User: My target is a YugN-like family protein from Bacillales, and my starting design is a 91-residue minibinder.

Target: MKIENTGFENERVELSRLTDIMEDLGFDLAGQWDYERVTFDRKFETKEGTFYLRLQGYAVEGDIGGSHAIINLMTPLLGKHYYPHGVEYGEGETFPSNIVSTSTSLLKQAKERMDSIK

Starting design: GNLRSRLSREQKAKFREVMKKAFGRQGFDYDALTPPKNPPKGTLGYHIVMAYRFYLEYYARNVRRLAGMSLDEVADELIREFAEFIRRYFQ

Here is the predicted structure of the unmutated complex.
């Protein structure tokens, strides 16, 4: 599920500052599947299942893992963990309203912190 | 460090556009791809990650020659070369 209208799409931020903000909000830096993209995941373990809020971006300057990178942010995603296959971020899925609300609140807090460092 | 780090800013931007075309021709939205980090062999995610790594390595090793080609021509070559690699090593 895409979380639209968060103000993240195409925002640019330095990777180390982005990492500090996201980790302070309980996101973990996920492993890269490509060399240009950075992924932050926030896990929700509930009686209804395991869900992940994901914020991704890609490097427009520098490289992931280098000393300096400017990240162009992408639309945040909310996904379900399907055992044993992992997390899927498909269109048309629905999520518990409290997970959607918490995800929106976390993204708003992240956006406010990003705006405060500009 | 990786082979992407050896590319200039302009070469990285072109590589990204080539990835969008190469995966797009295969029915994928490159920006929407979210395979697992370590996908199980025989899954679509494994194919996507393996294709990406092959494309980057091939592009980086041939960047001077590929610079004179259109995005479509580069994407066609990458897709063809990966298919040949798979046929050769995964029979």
């Amino acid at each position: 599920m895409k979380i639209e209208n968060t103000g993240f799409e195409n925002e640019r931020v330095e990777l180390s500052r982005l990492t500090d903000i996201m980790e302070d909000l309980g996101f973990d830096l996920a492993g890269q599947w490509d060399y240009e993209r950075v992924t932050f995941d926030r896990k929700f373990e509930t009686k209804e299942g395991t869900f992940y809020l994901r914020l991704q971006g890609y490097a427009v300057e520098g490289d992931i893992g280098g000393s300096h990178a400017i990240i162009n942010l992408m639309t945040p995603l909310l996904g379900k963990h399907y055992y044993p296959h992992g997390v899927e971020y498909g269109e048309g899925e629905t999520f518990p309203s409290n997970i959607v609300s918490t995800s929106t609140s976390l993204l708003k807090q992240a956006k406010e912190r990003m705006d405060s460092i500009k | 460090g990786n082979l992407r780090s050896r590319l200039s800013r302009e070469q990285k931007a072109k590589f990204r556009e080539v990835m969008k075309k190469a995966f797009g021709r295969q029915g994928f939205d490159y920006d929407a791809l979210t395979p697992p980090k370590n996908p199980p062999k025989g899954t679509l995610g494994y194919h996507i990650v393996m294709a990406y790594r092959f494309y980057l390595e091939y592009y980086a090793r041939n960047v001077r020659r590929l610079a004179g080609m259109s995005l479509d021509e580069v994407a066609d070559e990458l897709i063809r070369e990966f298919a040949e690699f798979i046929r050769r090593y995964f029979q």

How does the binder sit?

Advisor: All structures and effects here are computed predictions, unconfirmed by experiment. Binder Arg4, Arg9, Lys12 and Arg16 face the target's acidic Glu36, Glu61 and Asp63. A binder loop hydrogen-bonds to target Arg37 through the backbone of Tyr30 and Leu33. That loop and the second helix pack around target Trp33, and the helix also meets target Tyr35.

User: With this design as the reference, what does the binder substitution p.Leu33Arg do?

Advisor: Leu33 rests against target Trp33, besides bonding to Arg37. The predicted effect is strongly negative. No reliable pose emerges, perhaps because a charged side chain suits this hydrophobic contact poorly.

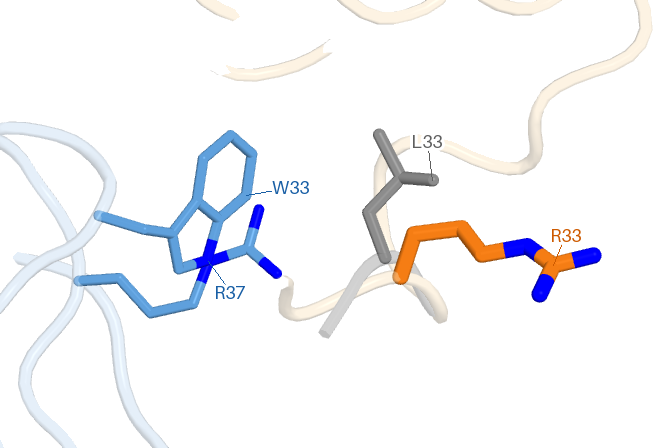
Binder p.Leu33Arg, overlaid on the reference pose, with the old side chain gray, the new one orange, and target Trp33 and Arg37 blue. Here and below, any dashes link polar atoms that lie close in one sampled model; the text counts only contacts that most of the models share.

User: And p.Arg16Tyr/p.Arg53His?

Advisor: Arg16 forms a salt bridge with target Glu36 and lies against Tyr58, while binder Arg53 grazes target Trp33. The variant ranks far worse and cannot be placed with confidence. Losing the salt bridge is a plausible cause, though neither substitution is isolated.

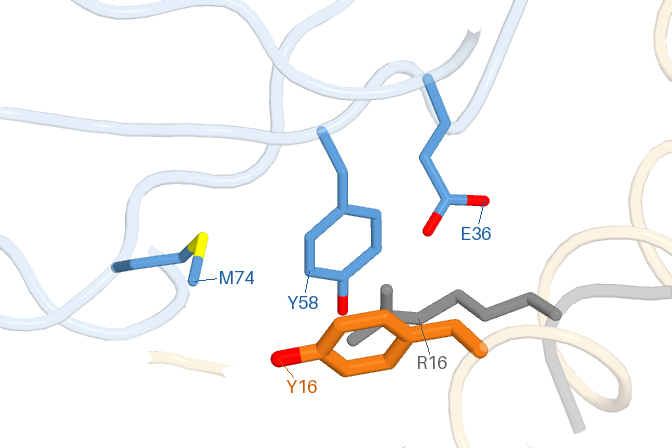
Binder p.Arg16Tyr with target Glu36, Tyr58 and Met74.

User: What about p.Thr34Asp?

Advisor: This loop threonine only brushes target Arg54, Gln56, Leu77 and Tyr89. Predicted affinity increases, and the variant becomes the reference. The aspartate makes a salt bridge with target Arg54, and binder Arg4 gains one with target Glu36. Turning a marginal contact into a charge pair probably explains the gain.

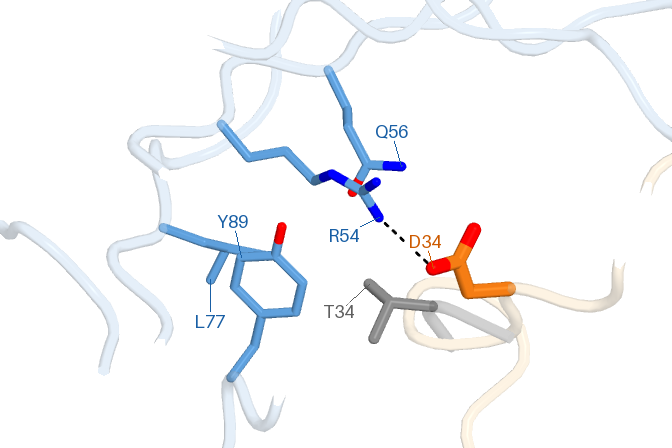
Binder p.Thr34Asp with target Arg54, Gln56, Leu77 and Tyr89.

User: How does p.Tyr30Val/p.Asp31Leu fare?

Advisor: Both loop residues bond to target Arg37 through their backbones. Tyr30 also hydrogen-bonds to target Glu36, and Asp31 touches target Met74. Predicted affinity decreases sharply, leaving the pose uncertain. Valine cannot replace tyrosine's side-chain hydrogen bond, but either substitution could be responsible.

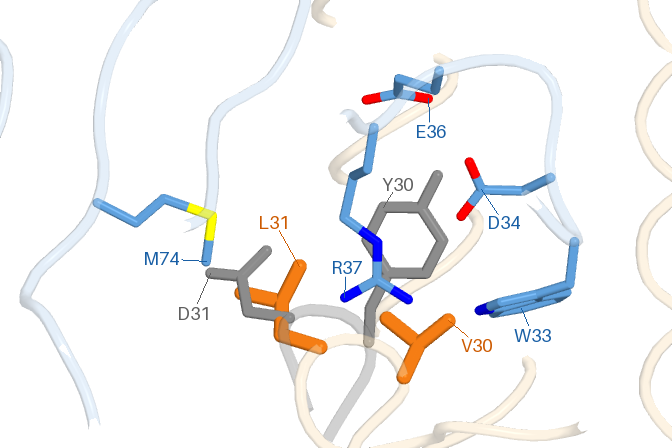
Binder p.Tyr30Val/p.Asp31Leu with target Glu36, Arg37 and Met74.

User: What happens with p.Ser5Lys/p.Lys37Pro?

Advisor: Ser5 scarcely reaches target Asp63, and Lys37 lies against target Gln32. The pair ranks better and is carried forward. Lys5 remains marginal, Pro37 meets target Gly31 and Gln32, and binder Tyr52 gains packing against target Tyr35. Proline may steady the loop, although this trial cannot apportion the credit.

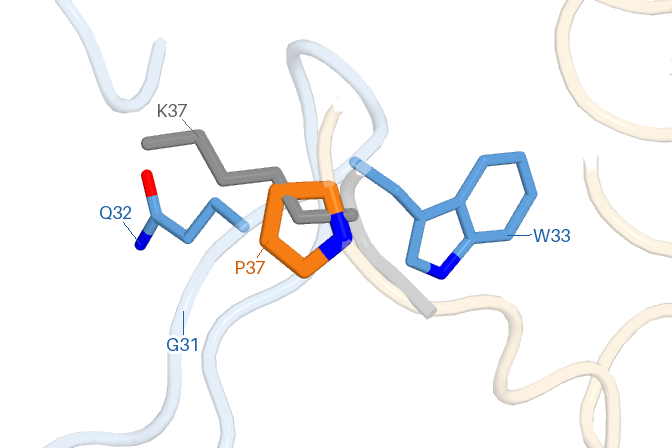
Binder p.Lys37Pro with target Gly31, Gln32 and Trp33.

User: And p.Tyr30Trp/p.Asp31Glu?

Advisor: In the reference, Tyr30 bonds to target Glu36 and Arg37, and Asp31 contacts target Met74. The predicted effect is large and negative, with no dependable pose. Both replacements are bigger and might crowd the loop.

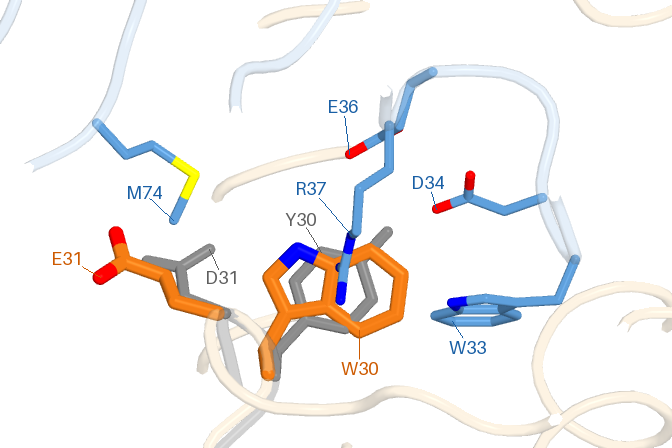
Binder p.Tyr30Trp/p.Asp31Glu, overlaid on the reference pose, with target Glu36, Arg37 and Met74.

User: What about p.Tyr30Trp alone?

Advisor: This replaces the tyrosine bonded to target Glu36 and Arg37 while keeping binder Asp31. It also ranks far worse. Tryptophan retains the backbone bond and meets target Trp33, but the Glu36 bond disappears, and binder Asn2 leaves target Tyr35. New aromatic packing apparently cannot make up for tyrosine's hydroxyl or its fit.

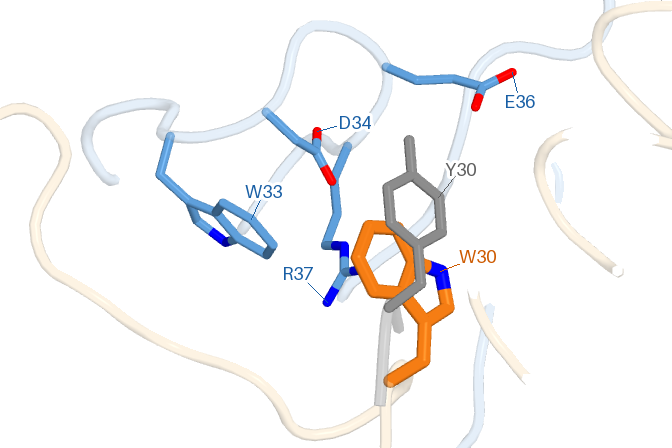
Binder p.Tyr30Trp with target Trp33, Asp34, Glu36 and Arg37.

User: What does p.Arg4Leu/p.Lys5Thr do?

Advisor: Arg4 lies against target Tyr35 and Glu36, pairs with the charges of Glu36 and Asp63, and hydrogen-bonds to the target backbone at Ala59 and Gly62. Binder Lys5 grazes target Asp63. Predicted affinity decreases. Leu4 keeps only the packing. Target Asp63 gains contact with binder Thr5 and a hydrogen bond from Asn2, but loses its bridge to binder Lys12. Removing arginine's polar network is the likely cost.

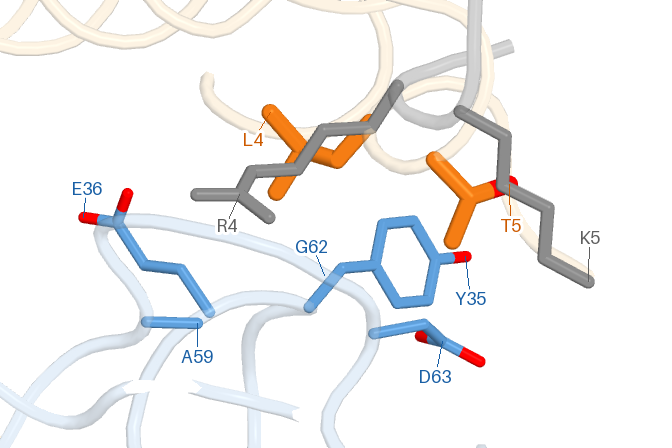
Binder p.Arg4Leu/p.Lys5Thr with target Tyr35, Glu36, Ala59, Gly62 and Asp63.

User: And p.Lys12Arg?

Advisor: From the first helix, Lys12 forms a salt bridge with target Asp63 and bonds to the backbone of Gly62. Predicted affinity decreases greatly. Arginine keeps the bridge but not the backbone bond. Elsewhere, binder Leu33 loses its bond to target Arg37, and binder Val49 leaves target Trp33. The bulkier group may disturb how the binder sits, suggesting that charge alone is insufficient.

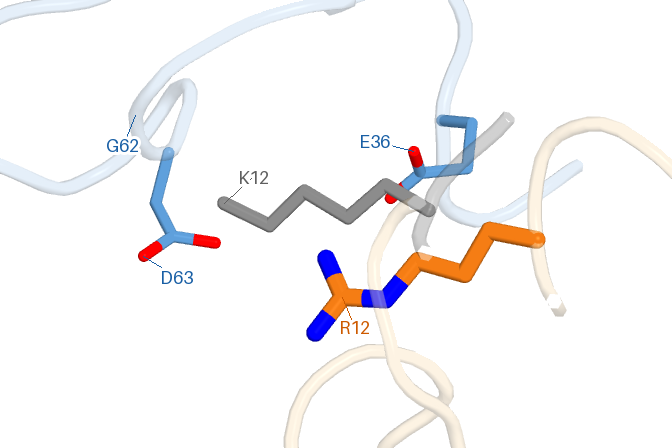
Binder p.Lys12Arg with target Glu36, Gly62 and Asp63.

User: How about p.Arg4Tyr/p.Leu33Phe?

Advisor: Arg4 has polar links to target Glu36, Ala59, Gly62 and Asp63, while Leu33 engages target Trp33 and Arg37. This trial ranks worse. Tyr4 merely rests against target Tyr35 and Glu36, Phe33 hardly reaches leucine's partners, and binder Arg9 loses its bridge to target Glu61. Lost polar bonds and a poorly fitting ring may both contribute.

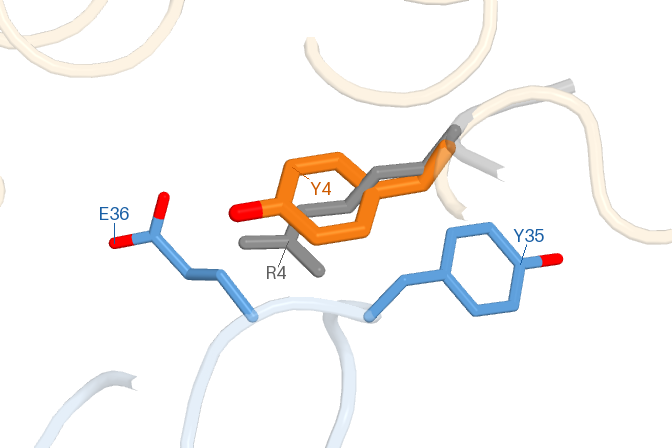
Binder p.Arg4Tyr with target Tyr35 and Glu36, the reference binder overlaid on the new pose.

User: What follows from p.Ala32Leu?

Advisor: This loop alanine has no consistent target contact. The predicted effect is about neutral, so the reference stays. Leucine reaches target Leu77 and binder Tyr52 bonds to target Glu36, but binder Lys12 and Arg16 lose their salt bridges. The gains and losses may cancel.

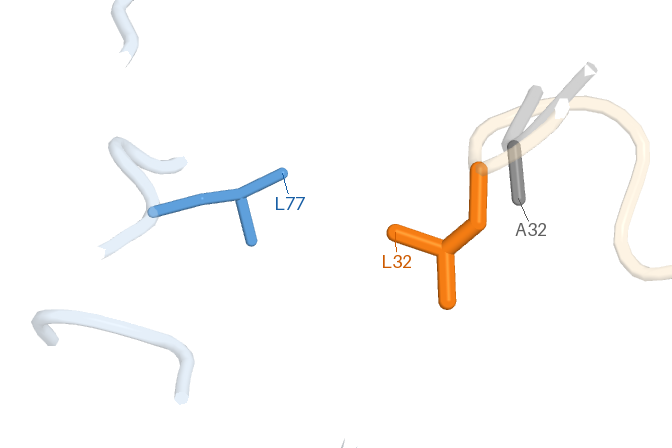
Binder p.Ala32Leu with target Leu77.

User: And p.Arg9Gln?

Advisor: Arg9, in the first helix, packs and forms a salt bridge with target Glu61, close to the like charge of target Arg12. The predicted effect is strongly negative. Glutamine only skims Glu61, and the pose shifts. The bridge seems to matter more than relieving any repulsion.

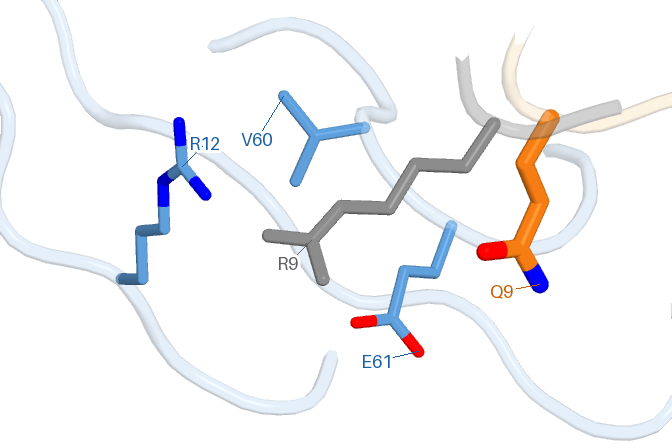
Binder p.Arg9Gln with target Arg12, Val60 and Glu61.

User: What does p.Lys5Thr do by itself?

Advisor: Lys5 makes only glancing contact with target Asp63. The predicted effect is positive, making this the reference. Threonine settles against Asp63 and binder Tyr30 against target Glu36, although binder Arg4 loses its Glu36 bridge. The short, branched side chain may fit more closely. This also points to p.Arg4Leu as the liability in their earlier pairing.

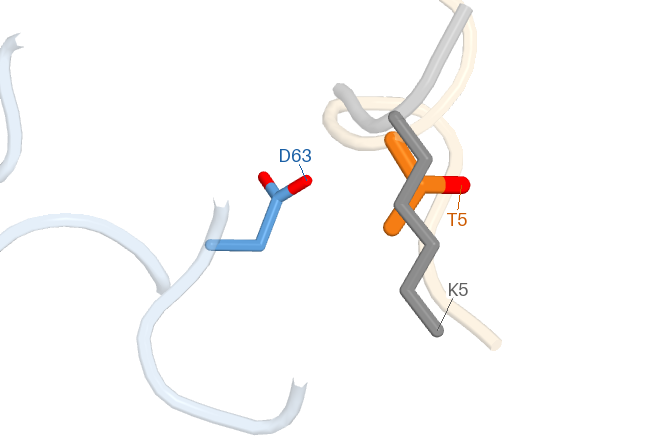
Binder p.Lys5Thr with target Asp63.

User: What about p.Tyr30Phe/p.Tyr52Phe?

Advisor: Tyr30 bonds to target Glu36 and Arg37. Tyr52, in the second helix, covers target Trp33, Asp34 and Tyr35 and hydrogen-bonds to the Tyr35 backbone. The variant ranks far worse, without a convincing pose. Only the hydroxyls are removed, so at least one probably matters.

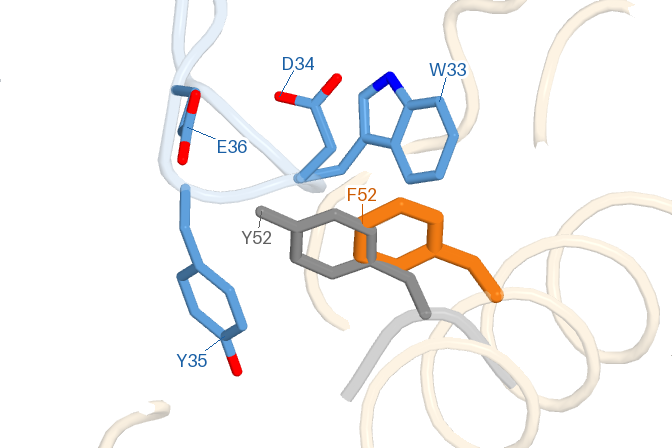
Binder p.Tyr52Phe with target Trp33, Asp34, Tyr35 and Glu36.

User: How does p.Arg9His/p.Asp31Trp fare?

Advisor: Arg9 pairs with target Glu61, and Asp31 contacts target Arg37 and Met74. Predicted affinity decreases steeply. His9 engages target Val60 instead, while Trp31 lies against target Arg37, Tyr58 and Met74, with backbone bonds to Arg37 and Gln56. Binder Arg4 loses its bond to target Gly62, and binder Tyr30 its packing against target Glu36. The missing Glu61 bridge may again be costly, though tryptophan's bulk could contribute.

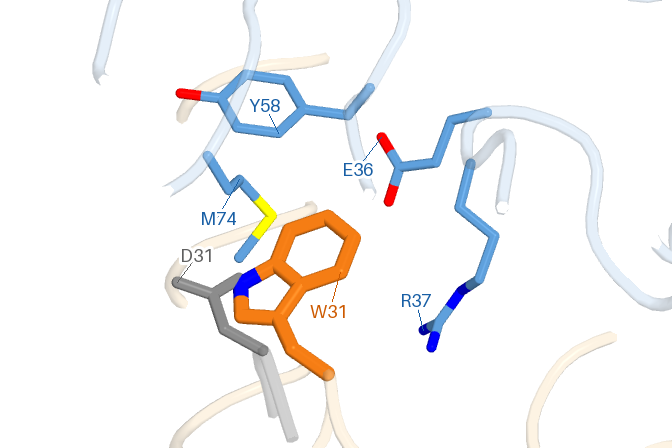
Binder p.Asp31Trp with target Glu36, Arg37, Tyr58 and Met74.

User: And p.Arg4Leu/p.Tyr30His?

Advisor: Arg4 bonds to target Ala59, Gly62 and Asp63, and Tyr30 to target Glu36 and Arg37. The pair ranks far worse, and no trustworthy placement results. Disturbing both polar networks is a likely cause, consistent with earlier trials at these positions.

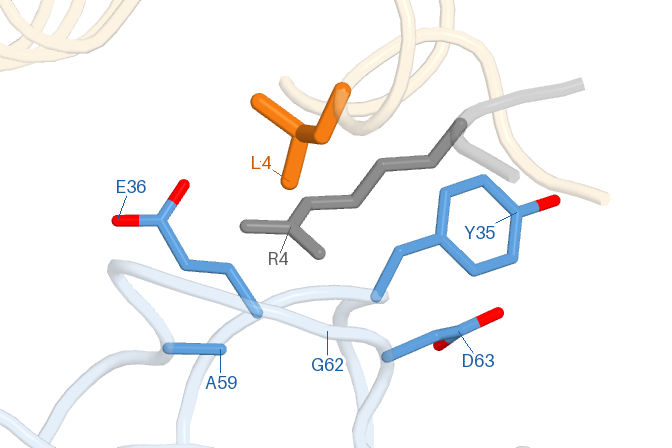
Binder p.Arg4Leu with target Tyr35, Glu36, Ala59, Gly62 and Asp63.

User: Which design is best overall?

Advisor: The one carrying p.Ser5Thr/p.Thr34Asp/p.Lys37Pro ranks far better than the start and has a confidently predicted interface.

Final design: GNLRTRLSREQKAKFREVMKKAFGRQGFDYDALDPPPNPPKGTLGYHIVMAYRFYLEYYARNVRRLAGMSLDEVADELIREFAEFIRRYFQ

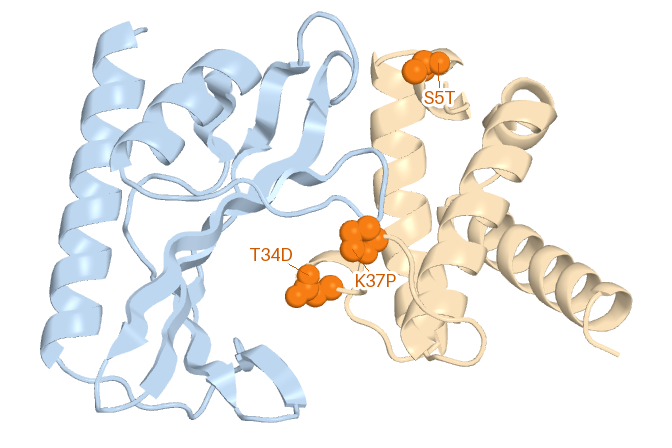
The final complex, with the target pale blue, the binder pale orange, and side chains that differ from the start as orange spheres.

User: What does this target want from a binder?

Advisor: The predictions favor specific basic side chains facing the target's acidic patch: binder Arg4 and Lys12 at target Asp63, binder Arg9 at target Glu61, and probably binder Arg16 at target Glu36. They also favor binder Asp34 opposite target Arg54, and a compact Thr5 against target Asp63.

Around target Trp33 through Arg37, the preferred design offers backbone bonds from its loop, hydrogen bonds from Tyr30 and Tyr52, and hydrophobic packing from Leu33, Pro35, Ile48, Val49 and Leu56, the last four untested. Support for binder Tyr52 and Pro37 comes only from paired substitutions.

In the binder, the predictions argue against neutralizing those basic residues, swapping Lys12 for arginine, replacing Tyr30 or putting arginine at position 33. Extra packing brings no predicted gain here when it comes at the expense of salt bridges and hydrogen bonds.